# Shaping a minibinder for a clostridial VWA domain protein

The target is a VWA domain-containing protein from Clostridia, possibly just one domain of it, and the binder is a 78-residue helical miniprotein.

Target: MLTQVQKLQLKNAVQRVLHVPGNYRGGPIEMAVVADYSADGEALAECGKEIVAVLKSMGDTFRNVRLNLVRWKADDDINHEISALAYLQTGSAFQDYEPFASRKRLELLCGQLKMFQARSRLLLLITDGDLIIEDQALLRENLNPFLYRKLILITPEGIKQGSSLLQNNE

Starting design: HLSIEDYIDENPEKIADLRPAWAEDPAAALELMRSEIREAARDPDDQEFFDLLRRRYGIEDPDEFVDLLAAQFEREQQ

Computed backbone of the complex, before any changes:
């Protein structure tokens, strides 16, 4: 469950990613929500509902969304389903949930997420924050400028942008 | 110059999300406000806002703006 500060952080991060607080041209906004299946399934479902509530609170910007729901099950193993934003509030959104015990390599996920970079305006990663980075150079390669500007992480510790994952003090 | 209360009255939509955050956890809300205003102060796209604060409200320092908002929120809780 997101705190009020975290909801505000999410709203602010989304506005920065979109650059478009009210100049929206019609047609669907394409976006992705990536669910880290090592996280608790009820926590994923609750977070999905809160994401919908936050995005709907931003006026008409998200009235028409083409959603890629991405289920991250292991390393570079994902599947995705195309739907609408309201789908995240349904019991079906995480129906095939099977929790993983092992931690997951973020650099490999980012390699798969490149498939969304051309069309998606926004990518949200719901994670428990226990992410593994074994290959920093590969992370920097896969989390390229088109992807890191659009990626927002929703973690128990708060909201982070993809650019913060590459901070190496230079 | 206008007061911080005048700013709040004229910009209710910008304050609306801050009040629930402040009510739930004022320390976390303050930290967010400081982080956001300092980041905005370094962004060329946000300089018109800081020019407005200086010209209409006499607020020269971005941290002063946050301090004034926080003080007002504390007064409203008393």
């Amino acid at each position: 469950m997101l705190t009020q500060v975290q909801k505000l952080q999410l709203k602010n991060a989304v506005q920065r990613v979109l650059h478009v607080p009210g100049n929206y041209r019609g047609g669907p906004i394409e976006m992705a929500v990536v669910a880290d299946y090592s996280a608790d399934g009820e926590a994923l479902a609750e977070c999905g509902k809160e994401i919908v509530a936050v995005l709907k609170s931003m006026g008409d910007t998200f009235r028409n969304v083409r959603l890629n729901l991405v289920r991250w099950k292991a390393d570079d193993d994902i599947n995705h389903e195309i739907s609408a934003l309201a789908y995240l509030q349904t019991g079906s959104a995480f129906q095939d949930y099977e929790p993983f015990a092992s931690r997951k390599r973020l650099e490999l996920l980012c390699g798969q997420l490149k498939m969304f970079q051309a069309r998606s305006r926004l990518l949200l990663l719901i994670t428990d924050g226990d992410l593994i980075i074994e290959d920093q150079a590969l992370l920097r390669e896969n989390l390229n400028p088109f992807l890191y500007r659009k990626l927002i992480l929703i973690t128990p510790e708060g909201i982070k942008q993809g650019s913060s994952l590459l901070q190496n003090n230079e | 110059h206008l007061s911080i209360e005048d700013y709040i009255d004229e910009n209710p939509e910008k304050i609306a999300d801050l009040r629930p955050a402040w009510a739930e956890d004022p320390a976390a809300a303050l930290e967010l406000m400081r982080s956001e205003i300092r980041e905005a102060a370094r962004d060329p796209d946000d300089q018109e806002f800081f020019d407005l604060l200086r010209r209409r409200y006499g607020i020269e320092d971005p941290d002063e703006f946050v301090d004034l908002l926080a003080a007002q929120f504390e007064r409203e809780q008393q």

The binder initially docks through its second and third helices. From helix 2, Pro20, Ala21 and Glu24 gather around the target's Gln4, while Asp17 and Leu18 meet the target's Leu8. From helix 3, Leu32 rests against the target's Val5, Leu8 and Gln9. Salt bridges join binder Asp17 to target Lys11, and binder Glu36 to target Arg16.

All structures and binding outcomes here are computed rather than measured. Each candidate is built on the best design so far and compared with it, and its substitutions are kept only if predicted binding improves.

## 1. Proline 20 to glutamine, alanine 29 to phenylalanine

Pro20 lies against the target's Gln4, and Ala29 grazes the target's Val5. How does predicted affinity change?

Prediction: It falls, and the binder can no longer be placed reliably. Losing proline's rigidity or adding a bulky ring could each be responsible.

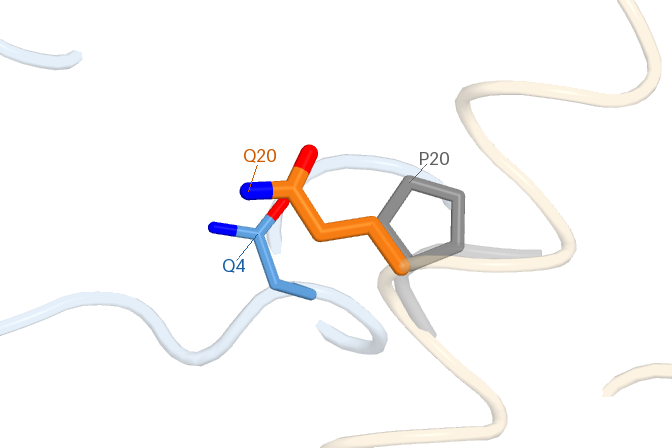
Proline 20 to glutamine beside target Gln4, with the old side chain gray, the new one orange and target residues blue. These views use one predicted model apiece and draw its polar contacts as dashes; the description keeps to bonds found in a majority of the models.

## 2. Alanine 28 to glycine, alanine 29 to valine

Both alanines only brush the target's Val5. What is the binding outcome?

Prediction: Essentially unchanged binding. Both replacements still skim Val5, though binder Glu24 loses touch with target Thr3. This edge seems to tolerate small changes, and the starting design stays.

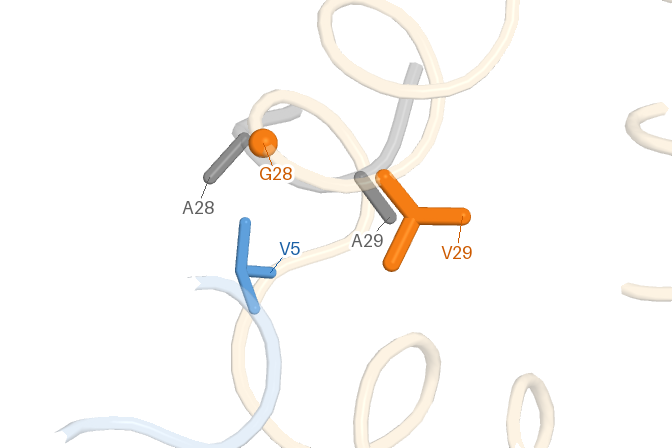
Alanine 28 to glycine and alanine 29 to valine near target Val5.

## 3. Glutamate 64 to arginine

Glu64, in helix 5, has no lasting contact with the target. Is binding up, down or flat?

Prediction: Roughly flat. Arginine finds no partner either, so the reversed charge is probably too remote to matter.

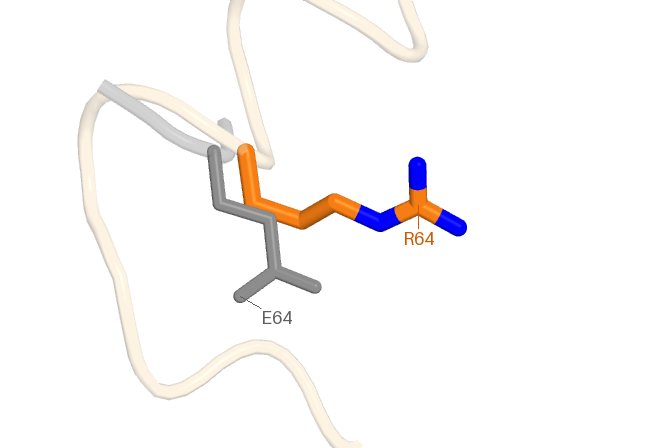
Glutamate 64 to arginine, with no target residue close enough to show.

## 4. Alanine 21 to lysine

Ala21 nestles against the target's Gln4 and Val5. Better binder, worse binder or equivalent?

Prediction: A far worse binder, with no dependable docking position. Alanine's methyl group lets helices approach closely, and there is probably no room for a long, charged side chain.

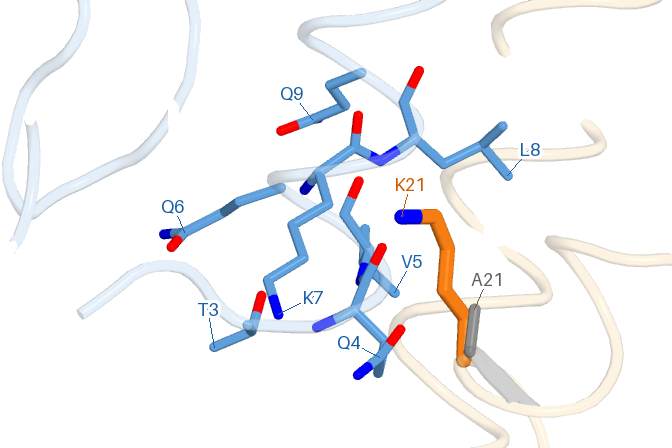
Alanine 21 to lysine, overlaid on the earlier pose beside target residues Thr3 through Gln9.

## 5. Glutamate 24 to asparagine, glutamate 36 to leucine

Glu24 touches the target's Thr3 and Gln4 and hydrogen-bonds to the Gln4 backbone. Glu36 pairs with the target's Arg16. What happens to predicted affinity?

Prediction: It falls sharply, and the docking becomes uncertain. Two negative charges with polar partners disappear together, so neither can be blamed alone.

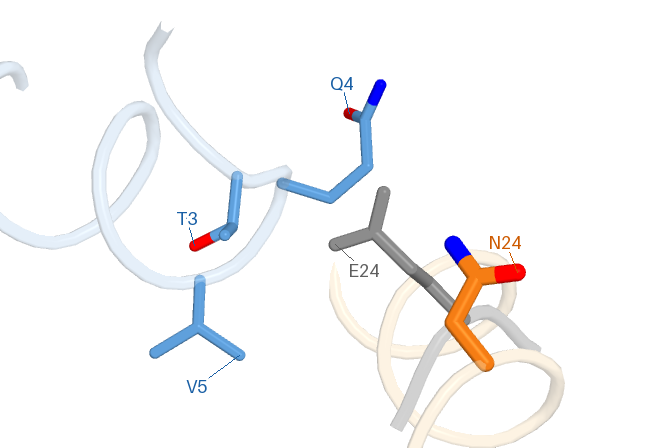
Glutamate 24 to asparagine, overlaid on the earlier pose near target Thr3, Gln4 and Val5.

## 6. Glutamate 24 to tyrosine, glutamate 36 to tyrosine

The same glutamates, partners of the target's Gln4 backbone and Arg16, become aromatic. How does binding fare?

Prediction: Severely impaired binding, without a convincing pose. Tyrosine can form hydrogen bonds, but its neutral, bulky ring is probably a poor stand-in at one or both sites.

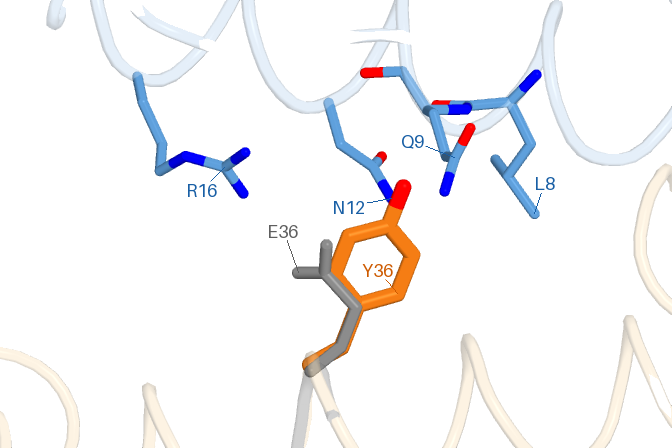
Glutamate 36 to tyrosine, overlaid on the earlier pose near target Leu8, Gln9, Asn12 and Arg16.

## 7. Alanine 21 to valine

This adds two methyl groups where Ala21 meets the target's Gln4 and Val5. Up, down or flat?

Prediction: Far down, with no trustworthy placement. Valine is uncharged, so its sharing lysine's fate points to crowding. Its branched shape also suits helices less well.

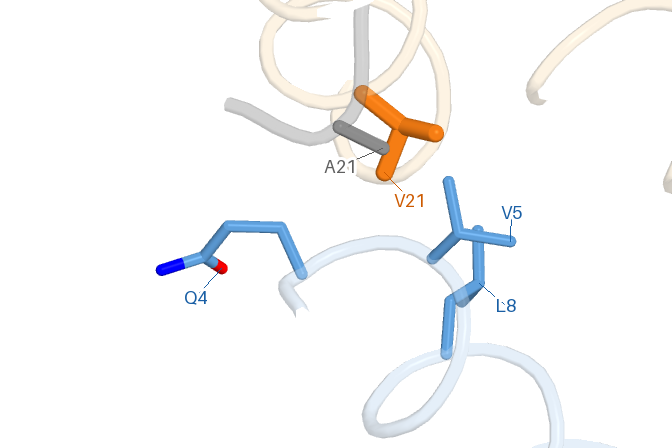
Alanine 21 to valine beside target Gln4, Val5 and Leu8.

## 8. Proline 20 to histidine, glutamate 24 to aspartate

Both original residues touch the target's Gln4, and Glu24 also reaches target Thr3. Is this candidate better, worse or equivalent?

Prediction: A worse binder. His20 hydrogen-bonds to Gln4 and Asp24 keeps the backbone bond, but Asp24 misses Thr3 and binder Ala21 slips off Gln4. Keeping an acid may preserve the pose, while either substitution could loosen the fit.

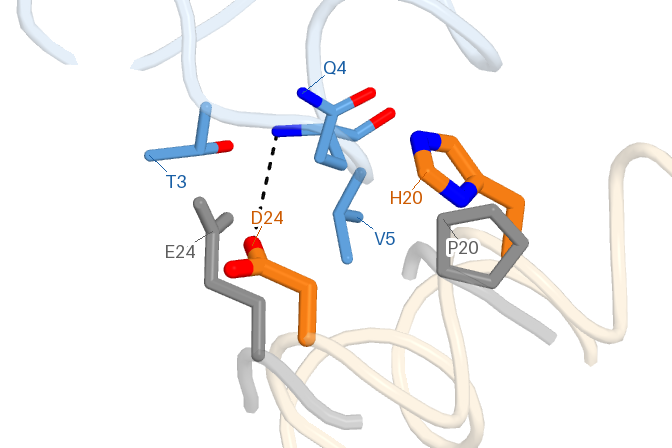
Glutamate 24 to aspartate and proline 20 to histidine near target Thr3, Gln4 and Val5.

## 9. Glutamate 24 to threonine

This time Glu24, with its bond to the target's Gln4 backbone, changes alone. Which way does predicted affinity move?

Prediction: It drops steeply, and no reliable pose emerges. Gln4 sits at the start of a target helix, where exposed backbone NH groups welcome a negative charge. Short, neutral threonine probably cannot cap that helix as glutamate does.

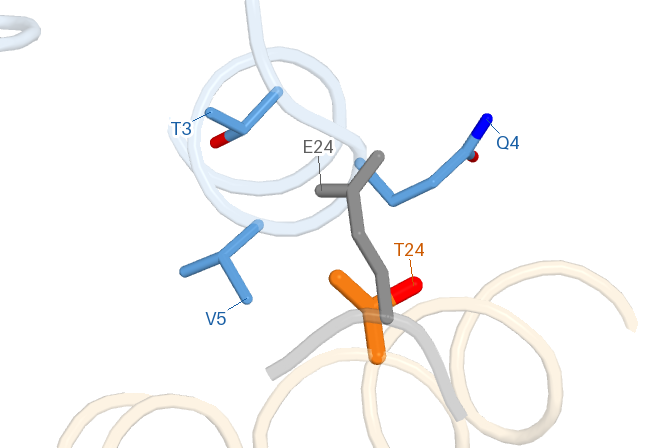
Glutamate 24 to threonine near target Thr3, Gln4 and Val5.

## 10. Aspartate 17 to phenylalanine

Asp17 touches the target's Leu8 and forms a salt bridge with target Lys11. What is the effect on binding?

Prediction: Improved binding. Phe17 lies against the target's Leu8, Lys11, Val54, Ser57 and Met58, and binder Glu24 gains a hydrogen bond to the target's Val5 backbone. Covering this largely hydrophobic patch apparently outweighs the lost salt bridge. This becomes the best design so far.

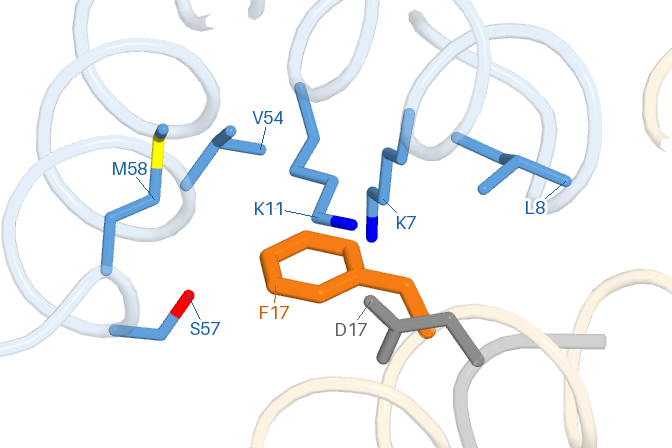
Aspartate 17 to phenylalanine among target Lys7, Leu8, Lys11, Val54, Ser57 and Met58.

## 11. Alanine 40 to glutamine

Ala40, in helix 3, makes no consistent contact with the target. Does binding go up, go down or stay flat?

Prediction: Up, and Gln40 is carried forward. The contacts do not explain why: glutamine also stays clear of the target, while binder Phe17 loses target Leu8 and binder Glu39 loses a salt bridge to target Arg16.

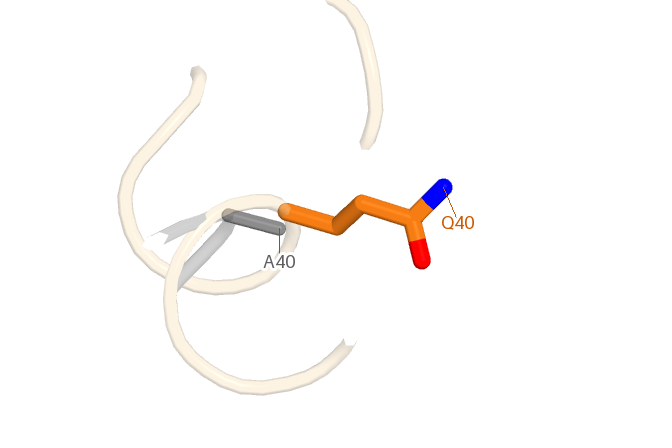
Alanine 40 to glutamine, with no target residue near enough to draw.

## 12. Glutamate 36 to methionine

Glu36 now touches the target's Asn12 as well as pairing with target Arg16. Better, worse or equivalent?

Prediction: A worse binder. Met36 meets the target's Leu8 and Asn12 but gives up the salt bridge, and binder Phe17 trades target Met58 for Lys7. This polar stretch probably prefers a polar partner.

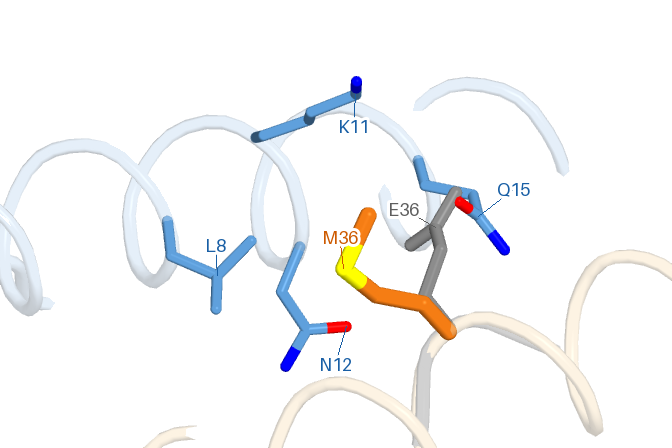
Glutamate 36 to methionine near target Leu8, Lys11, Asn12 and Gln15, with the old binder overlaid on the new pose.

## 13. Leucine 18 to valine

Leu18 leans on the target's Leu8. How does predicted affinity respond?

Prediction: It holds about steady, so leucine stays. The shorter valine only just reaches Leu8, suggesting that this contact contributes little.

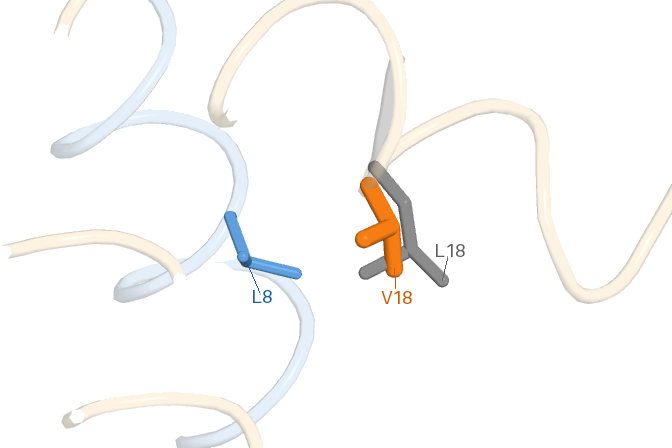
Leucine 18 to valine beside target Leu8.

## 14. Glutamate 36 to histidine, aspartate 45 to methionine

Glu36 engages the target's Asn12 and Arg16, while Asp45, in helix 4, has no regular target partner. What becomes of binding?

Prediction: Improved binding, and both substitutions are kept. His36 touches the target's Asn12 and Gln15, hydrogen-bonding to the latter, and Met45 reaches target His19 in a loop. The new hydrogen bond may offset the lost salt bridge while methionine extends the interface, but their contributions cannot be separated.

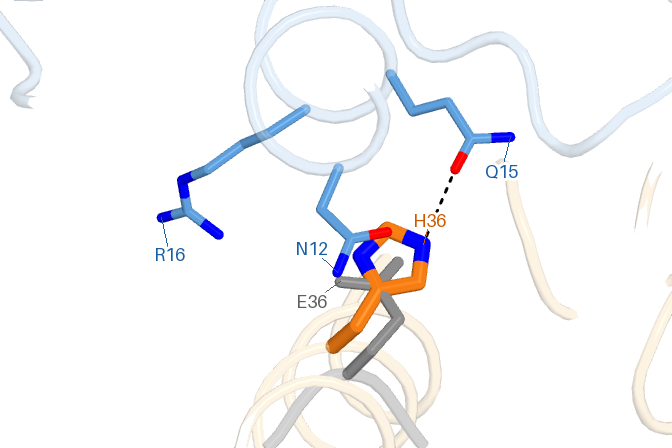
Glutamate 36 to histidine near target Asn12, Gln15 and Arg16.

## 15. Alanine 21 to isoleucine

Ala21 now sits against the target's Val5 and Leu8. Up, down or flat?

Prediction: Far down, with the docking unresolved. Isoleucine matches those hydrophobic neighbours chemically but, like lysine and valine, appears too large.

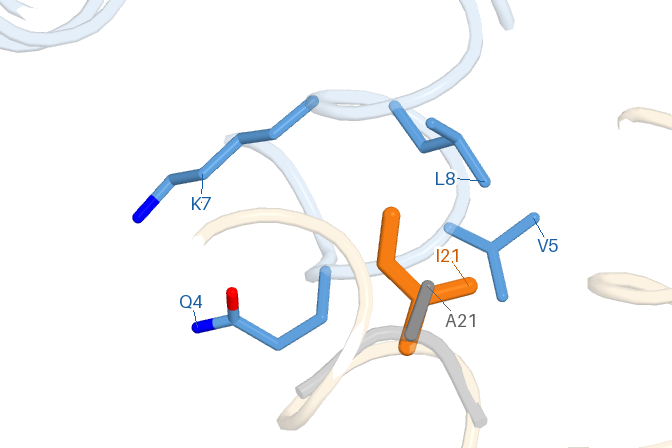
Alanine 21 to isoleucine, overlaid on the earlier pose beside target Gln4, Val5, Lys7 and Leu8.

## 16. Glutamate 24 to arginine

Glu24 touches the target's Thr3 and hydrogen-bonds to the backbone of target Gln4 and Val5. Is the result a better, worse or equivalent binder?

Prediction: A far worse binder, lacking a credible pose. Arginine is positive and donates hydrogen bonds, probably the opposite of what this helix end needs.

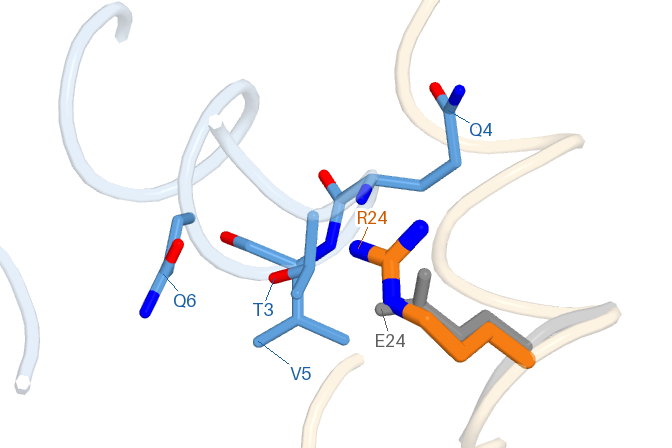
Glutamate 24 to arginine, overlaid on the earlier pose near target Thr3, Gln4, Val5 and Gln6.

## 17. Phenylalanine 17 to tryptophan, aspartate 46 to histidine

Phe17 covers the target's Lys11, Val54, Ser57 and Met58, and Asp46 grazes target Pro21. Where does predicted affinity go?

Prediction: It falls. Trp17 picks up the target's Lys7 and Ala53 but loses Met58, and His46 makes no lasting contact. The larger ring may fit less well, though either substitution could be at fault.

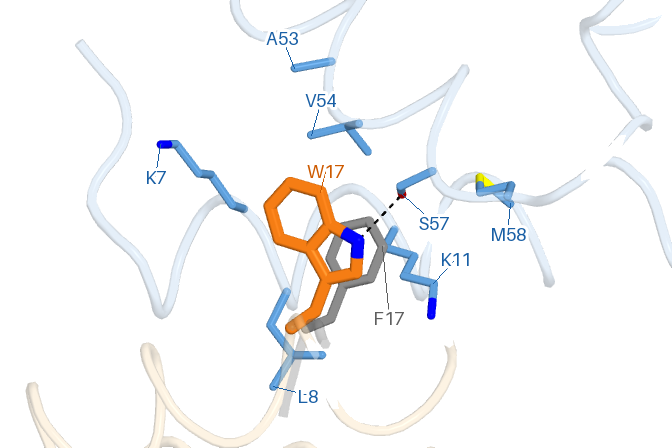
Phenylalanine 17 to tryptophan among target Lys7, Leu8, Lys11, Ala53, Val54, Ser57 and Met58.

## 18. Phenylalanine 17 to methionine

A flexible chain replaces the ring lying across the target's Lys11, Val54, Ser57 and Met58. How does binding compare?

Prediction: Largely unchanged binding, so phenylalanine stays. Met17 touches the target's Lys7, Lys11 and Val54, suggesting that hydrophobic cover matters more than an aromatic ring.

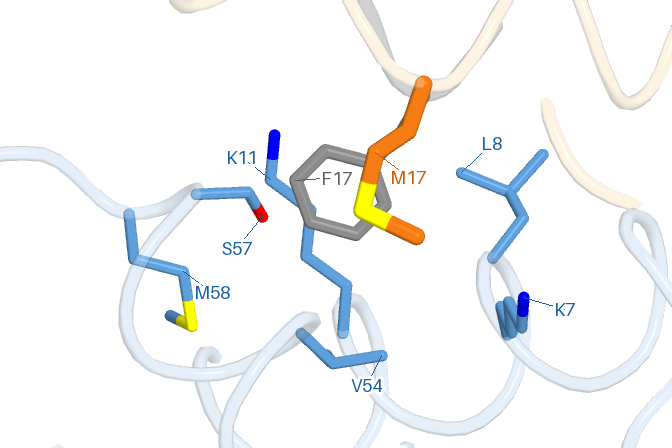
Phenylalanine 17 to methionine among target Lys7, Leu8, Lys11, Val54, Ser57 and Met58.

## What this target wants

Candidate 14 is the best overall, carrying Phe17, His36, Gln40 and Met45. It is predicted to bind far better than the starting design, with a confidently modelled interface.

Final design: HLSIEDYIDENPEKIAFLRPAWAEDPAAALELMRSHIREQARDPMDQEFFDLLRRRYGIEDPDEFVDLLAAQFEREQQ

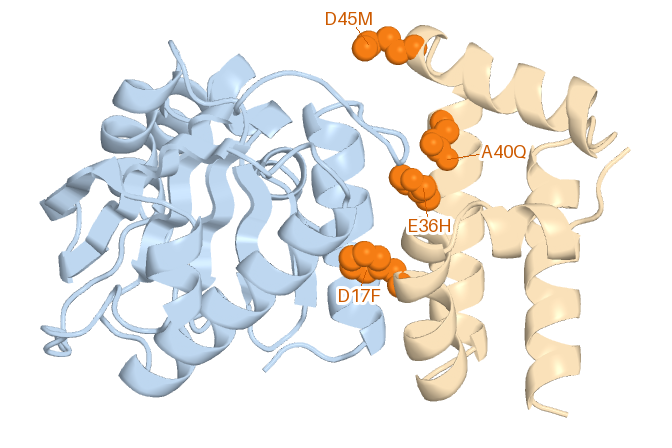
The final complex, with the target pale blue, the binder pale orange and side chains that differ from the start as orange spheres.

The predictions favor a binder anchored by helix 2. They call for glutamate at position 24 to cap the target's backbone at Gln4 and Val5, and tiny alanine at 21 against target Val5 and Leu8. Position 17 suits phenylalanine or methionine, covering the target's Lys11 and Val54. Pro20 is worth keeping, although it was never changed alone.

Farther along the binder, Leu32 rests on the target's Leu8 and Gln9. The predictions favor a polar residue at 36, with histidine facing target Asn12 and Gln15, accompanied by Met45 against target His19. In the final model, binder Glu39 pairs with target Arg16, and binder Asp43 hydrogen-bonds to His19. Gln40 is favored for reasons that remain unclear.

The changes to avoid, by these predictions, are enlarging Ala21, removing or reversing the charge at 24, and trading the polar residue at 36 for methionine.